# Shaping a nanobody against cobalt-precorrin-6A reductase

An arginine just past a helix stood out at this site on cobalt-precorrin-6A reductase from the Rhizobium/Agrobacterium group. In the starting complex, a serine, a tyrosine and an aspartate of the nanobody gathered around it, while CDR2 lay across neighbouring strands and loops. All structures and binding outcomes here were predicted, not measured.

Target sequence: MPGRVERYLILGGTAEAASLAATLTQAGEAEVITSLAGRTASPEPLPGLVRIGGFGGVDGLVGYLRAESITRVYDATHPFARTISANAAAACQQTGIPLHVMTRPMWQQHPDDMWINVDTLEQAVKVLPENARVFLALGRQYIEAFSHRKDCHFALRMVDAPVHDPGFADAHIILGKAQADWTKEKQMLESFNITHVVARNSGGDAGYGKIIAARALRIPIVMIGRSCNVAPAKT

Starting nanobody: QVQLVESGGGLVQAGGSLRLSCAASGSISGFRSLGWYRQAPGKQRELVAAIGLLNFIWYADSVKGRFTLSRDNAKNTVYLQMNSLKPEDTAVYYCNVYRGEDYWGQGTQVTVSS

This is the structural model for those sequences.
Amino acid sequence: MPGRVERYLILGGTAEAASLAATLTQAGEAEVITSLAGRTASPEPLPGLVRIGGFGGVDGLVGYLRAESITRVYDATHPFARTISANAAAACQQTGIPLHVMTRPMWQQHPDDMWINVDTLEQAVKVLPENARVFLALGRQYIEAFSHRKDCHFALRMVDAPVHDPGFADAHIILGKAQADWTKEKQMLESFNITHVVARNSGGDAGYGKIIAARALRIPIVMIGRSCNVAPAKT
Amino acid sequence: QVQLVESGGGLVQAGGSLRLSCAASGSISGFRSLGWYRQAPGKQRELVAAIGLLNFIWYADSVKGRFTLSRDNAKNTVYLQMNSLKPEDTAVYYCNVYRGEDYWGQGTQVTVSS
């Protein structure tokens, strides 16, 4: 009996993308290909096939979709991955391949929150008061904007130890992932005497613990919106 | 143990000004937050403005540029200067101090007529 082979492309190195890859591979209905921008520290096991690197814009992605006989695309990229998401939409429209976007709602400000909403990393740096003790819950490529604030202490959350000196005059590295349990986030903020939290509005449950913790501790959050004009460095 | 007494509320025409005061009966040593909440009829209580650690002052977006929070440490008193008042600012205003637990005043009514 001839069978039809479904081939799914998952975009993103996010936790959501990994969970989706596991679910779809276990279902056994398709060959799953997960596309990652790059991995340099600790490779995480993913079921199915993995490719690394960009596609070369819309035209390159169209070429890939056709050459690999992709039958469905899942956009599971981070909410701030604006360029790849736009390219996926355009490429899927051109090829007629179904696109499923894994949407994640933005966090909404609670009435007890002290959010300082900003549009750019530069604004986020400027609003910090002198001698602040700042928890940075940002991606590695965004923390360096803060390093010239030599008057501040920074607590930097990272999944992996940094390969290069991040260039901070006064910083502490916290190895680990964001904790959904807000009481663990509260303990961490207290133990470092944090006065301000800086975060991107990524939405989702995994990162919300620090928001609840800051609320409980009456700590302001410098919240960087999704319409931020600062793009990450291209890889 | 801190007792908080609000004053300065009242009725004012839209566009007018009021100054709220919150006098603390004792030391506010070690507080993490001192400020004002408000609750309009049928709505959830919301933070309006607060002085936090490092004397950082936060304002809700709805009041930025119109309200000014200040304090007089010698008098253990906090002030909320409210300018360019709108009917939407009508609420009971509560003084709050937080230092591991909340302390609340009894509230002062602000009514802004159109």

Numbering runs sequentially along each chain and follows no antibody scheme. Every mutation was made in the nanobody.

## 1. Positions 54 and 58

The first design put tryptophan in place of Leu54 and phenylalanine in place of Trp58, both in CDR2. Leu54 had touched target Ala132 and Thr195, while Trp58 lay against target Met114 and Trp115 and hydrogen-bonded to the latter's backbone. This variant was predicted to bind far worse than the start. No reliable binding arrangement emerged. Phenylalanine lacks tryptophan's ring NH donor, but either mutation could have been responsible.

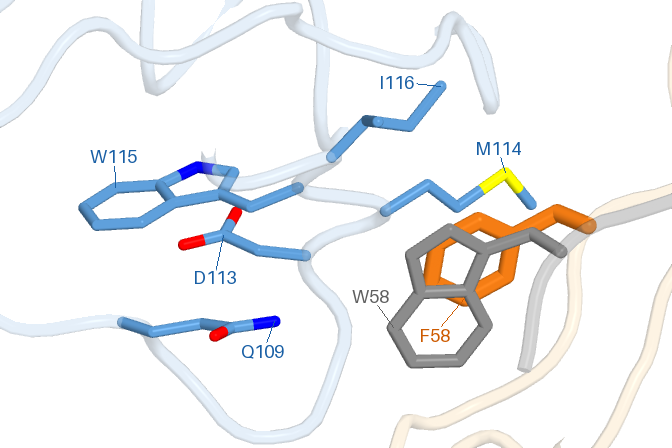
Phenylalanine (orange) in place of Trp58 (gray), with target residues including Met114 and Trp115 in blue. The close-ups each come from a single predicted structure, whose polar contacts are dashed; the discussion ignores those that don't recur across predictions.

## 2. Positions 50 and 54

In CDR2, isoleucine went in place of Ala50, which had grazed target Met114, and phenylalanine in place of Leu54, beside target Ala132 and Thr195. The pair seemed to hurt predicted binding. Ile50 pressed against target Met114, and Phe54 met target Arg133, Asn193 and Thr195. Nanobody Phe56 shifted, and framework Leu47 lost its backbone hydrogen bond to target Pro111, suggesting that the added bulk disturbed the fit.

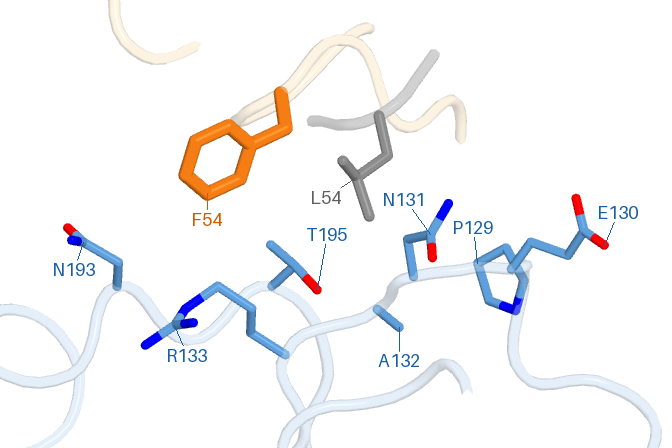
Phenylalanine in place of Leu54, with target Ala132, Arg133, Asn193 and Thr195.

## 3. Positions 50 and 98

This design had tryptophan in place of Ala50, near target Met114, and aspartate in place of Tyr98. That CDR3 tyrosine had rested on target Arg218 and hydrogen-bonded to the backbone of target Ala216. The predicted affinity trailed far behind that of the start. The nanobody could not be placed with confidence, perhaps through crowding at position 50, loss of the ring at 98, or both.

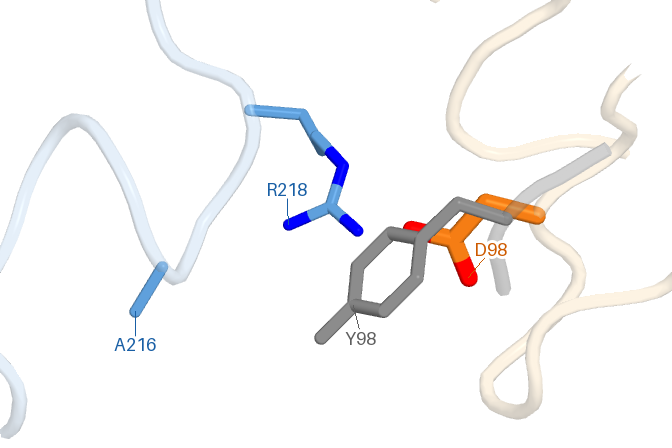
Aspartate in place of Tyr98, overlaid on the earlier pose, with target Ala216 and Arg218.

## 4. Positions 98 and 100

CDR3 received phenylalanine in place of Tyr98, the partner of target Ala216 and Arg218, and valine in place of Gly100, which had no lasting target contact. The result was a predicted improvement on the start, and both mutations were carried forward. Phe98 gave up the hydrogen bond but lay against target Leu217 and Arg218, while Val100 formed no stable contact. A less polar ring may have suited that surface, or valine may have steadied the loop; neither was tested alone.

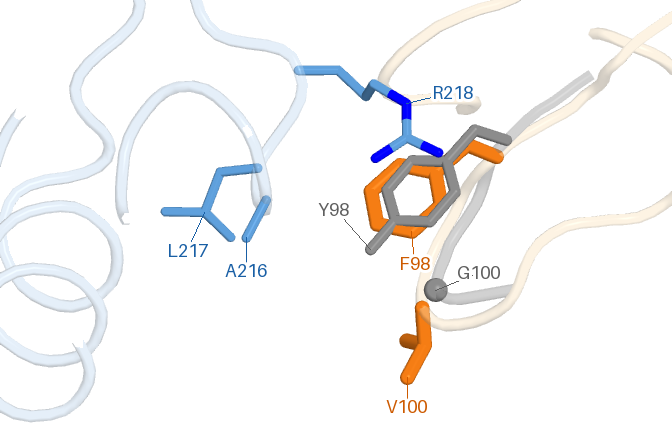
Phenylalanine in place of Tyr98 and valine in place of Gly100, with target Ala216, Leu217 and Arg218.

## 5. Position 32

Aspartate went in place of Arg32, a CDR1 residue that had leaned on target Leu217 and hydrogen-bonded to its backbone. The variant was computed to bind far worse than the best design so far. Asp32 made no lasting target contact, probably because it was too short and could not donate a hydrogen bond to a backbone carbonyl.

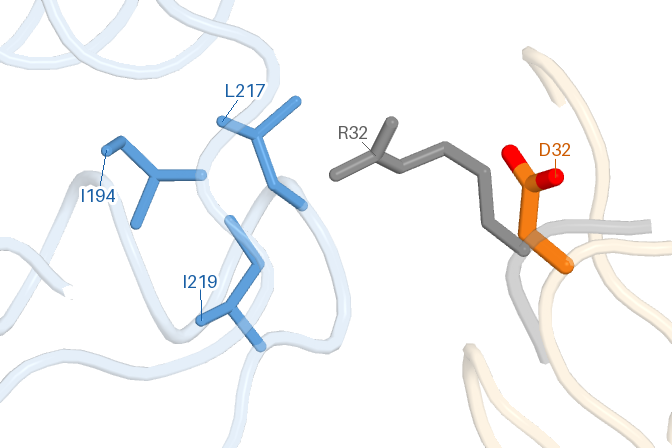
Aspartate in place of Arg32, with target Ile194, Leu217 and Ile219.

## 6. Positions 32 and 58

Isoleucine in place of Arg32 came with leucine in place of Trp58. The old residues had touched target Leu217 and Met114 and hydrogen-bonded to the target backbone at Leu217 and Trp115. These mutations appeared to hurt modelled binding severely. No dependable complex emerged, plausibly because neither new side chain could supply those hydrogen bonds.

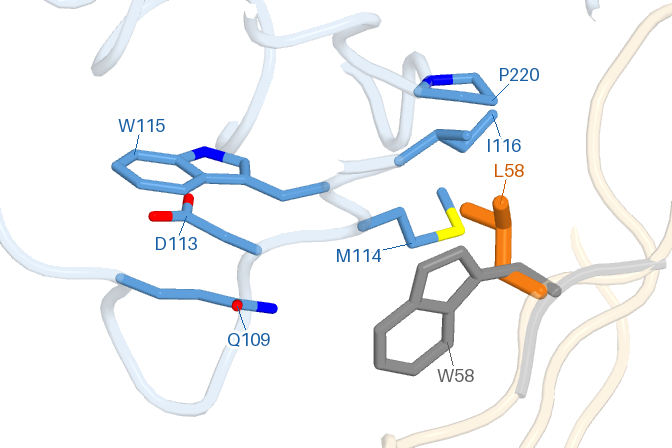
Leucine in place of Trp58, overlaid on the earlier pose, with target Met114, Trp115 and Ile116.

## 7. Position 33

Alanine went in place of Ser33, which had touched target Arg218 from CDR1. The expected affinity roughly equalled that of the best design so far, and serine was retained. Ala33 kept the same contact, suggesting that the hydroxyl contributed little.

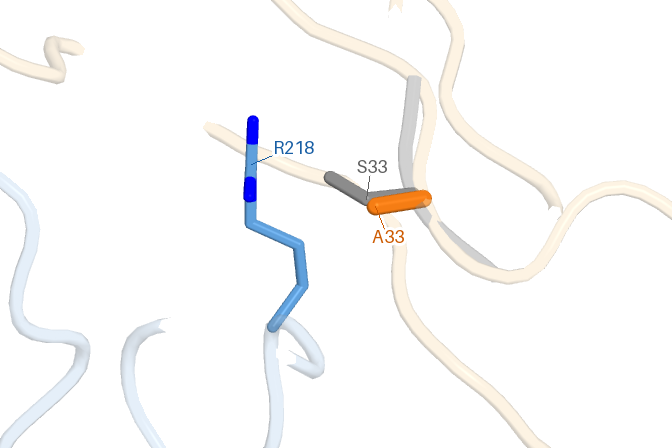
Alanine in place of Ser33, with target Arg218.

## 8. Positions 33 and 54

This design put aspartate in place of Ser33, beside target Arg218, and isoleucine in place of Leu54, against target Ala132 and Thr195. The prediction was a large regression from the best design so far. Both new residues kept their predecessors' partners, so the contacts did not explain the loss.

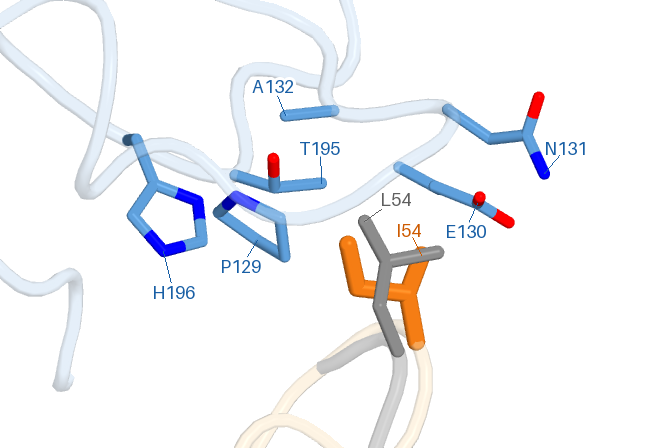
Isoleucine in place of Leu54, with target Ala132 and Thr195.

## 9. Position 54

Tryptophan in place of Leu54, the neighbour of target Ala132 and Thr195, now appeared alone. This variant was predicted to bind far worse than the best design so far. Trp54 kept only the threonine contact, although nanobody Tyr37 gained a hydrogen bond to target Asp112. The broad ring probably fitted poorly where leucine's shape had matched.

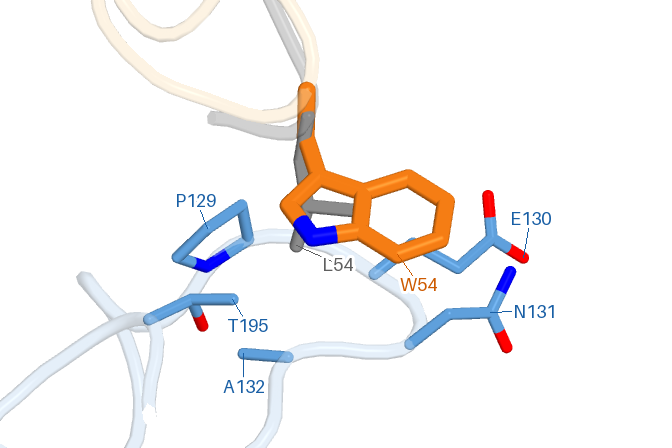
Tryptophan in place of Leu54, with target Pro129, Ala132 and Thr195.

## 10. Positions 58 and 98

Phenylalanine went in place of Trp58, which had engaged target Met114 and Trp115, and proline in place of Phe98, which had covered target Leu217 and Arg218. The combination seemed to damage predicted binding badly. The nanobody's position became uncertain. Losing tryptophan's donor or the aromatic ring at 98 may have mattered, as may proline's constraint on the backbone.

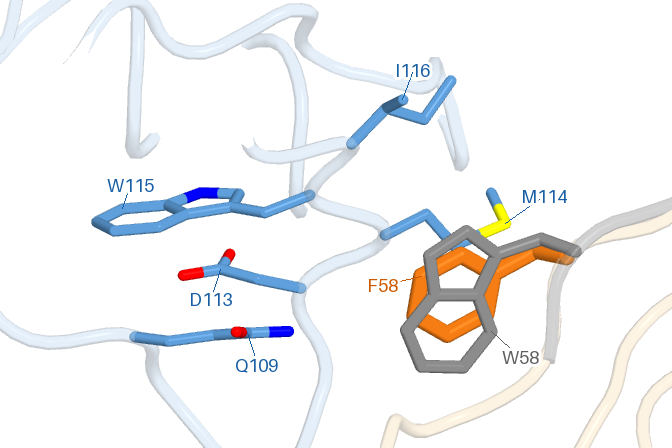
Phenylalanine in place of Trp58, overlaid on the earlier pose, with target Met114 and Trp115.

## 11. Positions 53 and 56

CDR2 took threonine in place of Leu53, which had touched target Thr195, and leucine in place of Phe56, which had nestled among target Ile116, Pro129, His196 and Pro220. The computed affinity fell far short of that of the best design so far. Thr53 only brushed target Thr195, and Leu56 reached just target Pro129 and Thr195. Nanobody Trp58 picked up target Ile116 and Pro220, but nanobody Arg32 lost its hydrogen bond and Leu54 left target Ala132. The smaller side chains likely underfilled this surface.

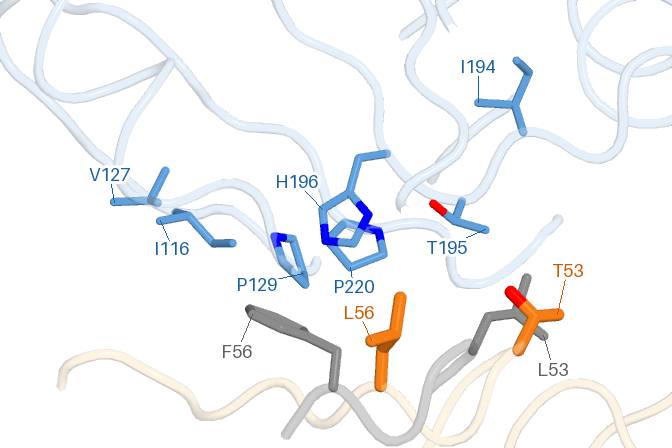
Leucine in place of Phe56 and threonine in place of Leu53, with target Ile116, Pro129, Thr195, His196 and Pro220.

## 12. Position 52

Alanine went in place of Gly52, a CDR2 residue without a consistent target contact. The outcome was a predicted improvement on the best design so far, and the mutation was kept. Ala52 met target Met114 and Pro220, and nanobody Trp58 gained contact with target Ile116. The added methyl probably filled a small hydrophobic gap.

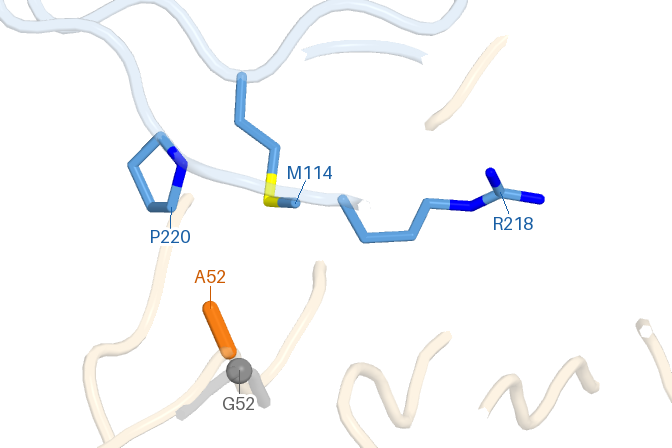
Alanine in place of Gly52, with target Met114, Arg218 and Pro220.

## 13. Position 102

Phenylalanine went in place of Asp102, the CDR3 residue that had formed a salt bridge with target Arg218. The variant was modelled to bind far worse than the best design so far. The nanobody docked differently, with Phe102 against target Gln26, suggesting that the charge pair had helped set its orientation.

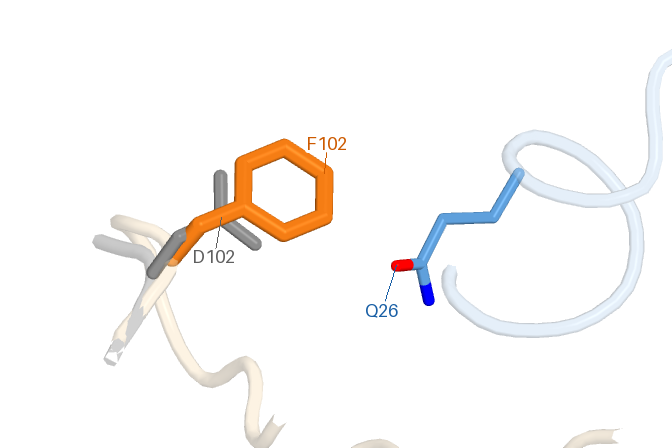
Phenylalanine in place of Asp102, with target Gln26 and the earlier nanobody overlaid on the new pose.

## 14. Position 50

Tyrosine went in place of Ala50, which had only skimmed target Met114. The mutation appeared to hurt predicted binding greatly. Tyr50 contacted target Met114 and Arg218, nanobody Tyr37 hydrogen-bonded to that arginine, and nanobody Leu47 reached target Asp112. However, nanobody Arg32 lost its hold on target Leu217. Extra bulk at position 50 probably disturbed the seating, which would also fit the designs carrying isoleucine and tryptophan there.

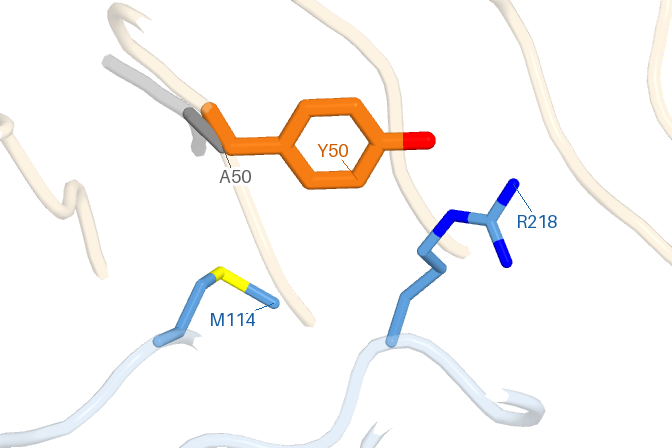
Tyrosine in place of Ala50, with target Met114 and Arg218.

## What the predictions favored

Design 12 was the best overall and was predicted to bind far better than the start. It carried alanine in place of Gly52, phenylalanine in place of Tyr98 and valine in place of Gly100.

Final nanobody: QVQLVESGGGLVQAGGSLRLSCAASGSISGFRSLGWYRQAPGKQRELVAAIALLNFIWYADSVKGRFTLSRDNAKNTVYLQMNSLKPEDTAVYYCNVFRVEDYWGQGTQVTVSS

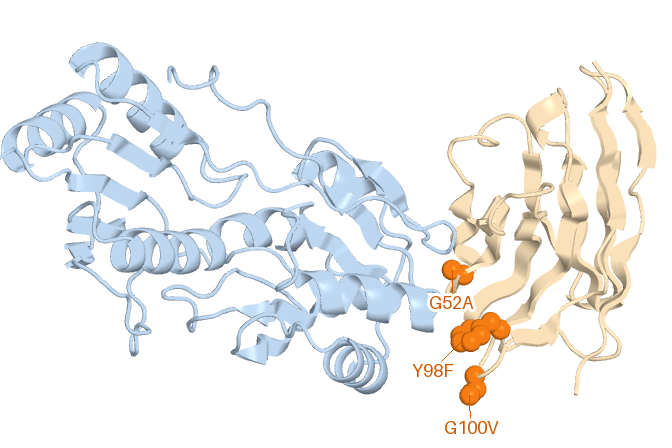
The final complex, with the target pale blue, the nanobody pale orange and the side chains that differ from the start as orange spheres.

Around target Leu217 and Arg218, the predictions favored a nanobody with a long hydrogen-bond donor at Arg32, a negative charge at Asp102, and serine or alanine at 33. Phe98 and Val100 were favored as a pair.

In CDR2, they favored Ala52 against target Met114 and Pro220, and Leu54 against target Ala132 and Thr195. Nanobody Leu53 and the aromatic Phe56 and Trp58 completed this largely hydrophobic face, with Trp58 also bonding to the target backbone, though these three were only mutated alongside other positions. Framework Gln44 and Leu47 touched target Pro111 and were never varied.

The predictions argued against bulk at nanobody positions 50 and 54, and against giving up Arg32 or Asp102. They favored small additions that left the backbone hydrogen bonds to target Pro111, Trp115 and Leu217 and the salt bridge to target Arg218 intact.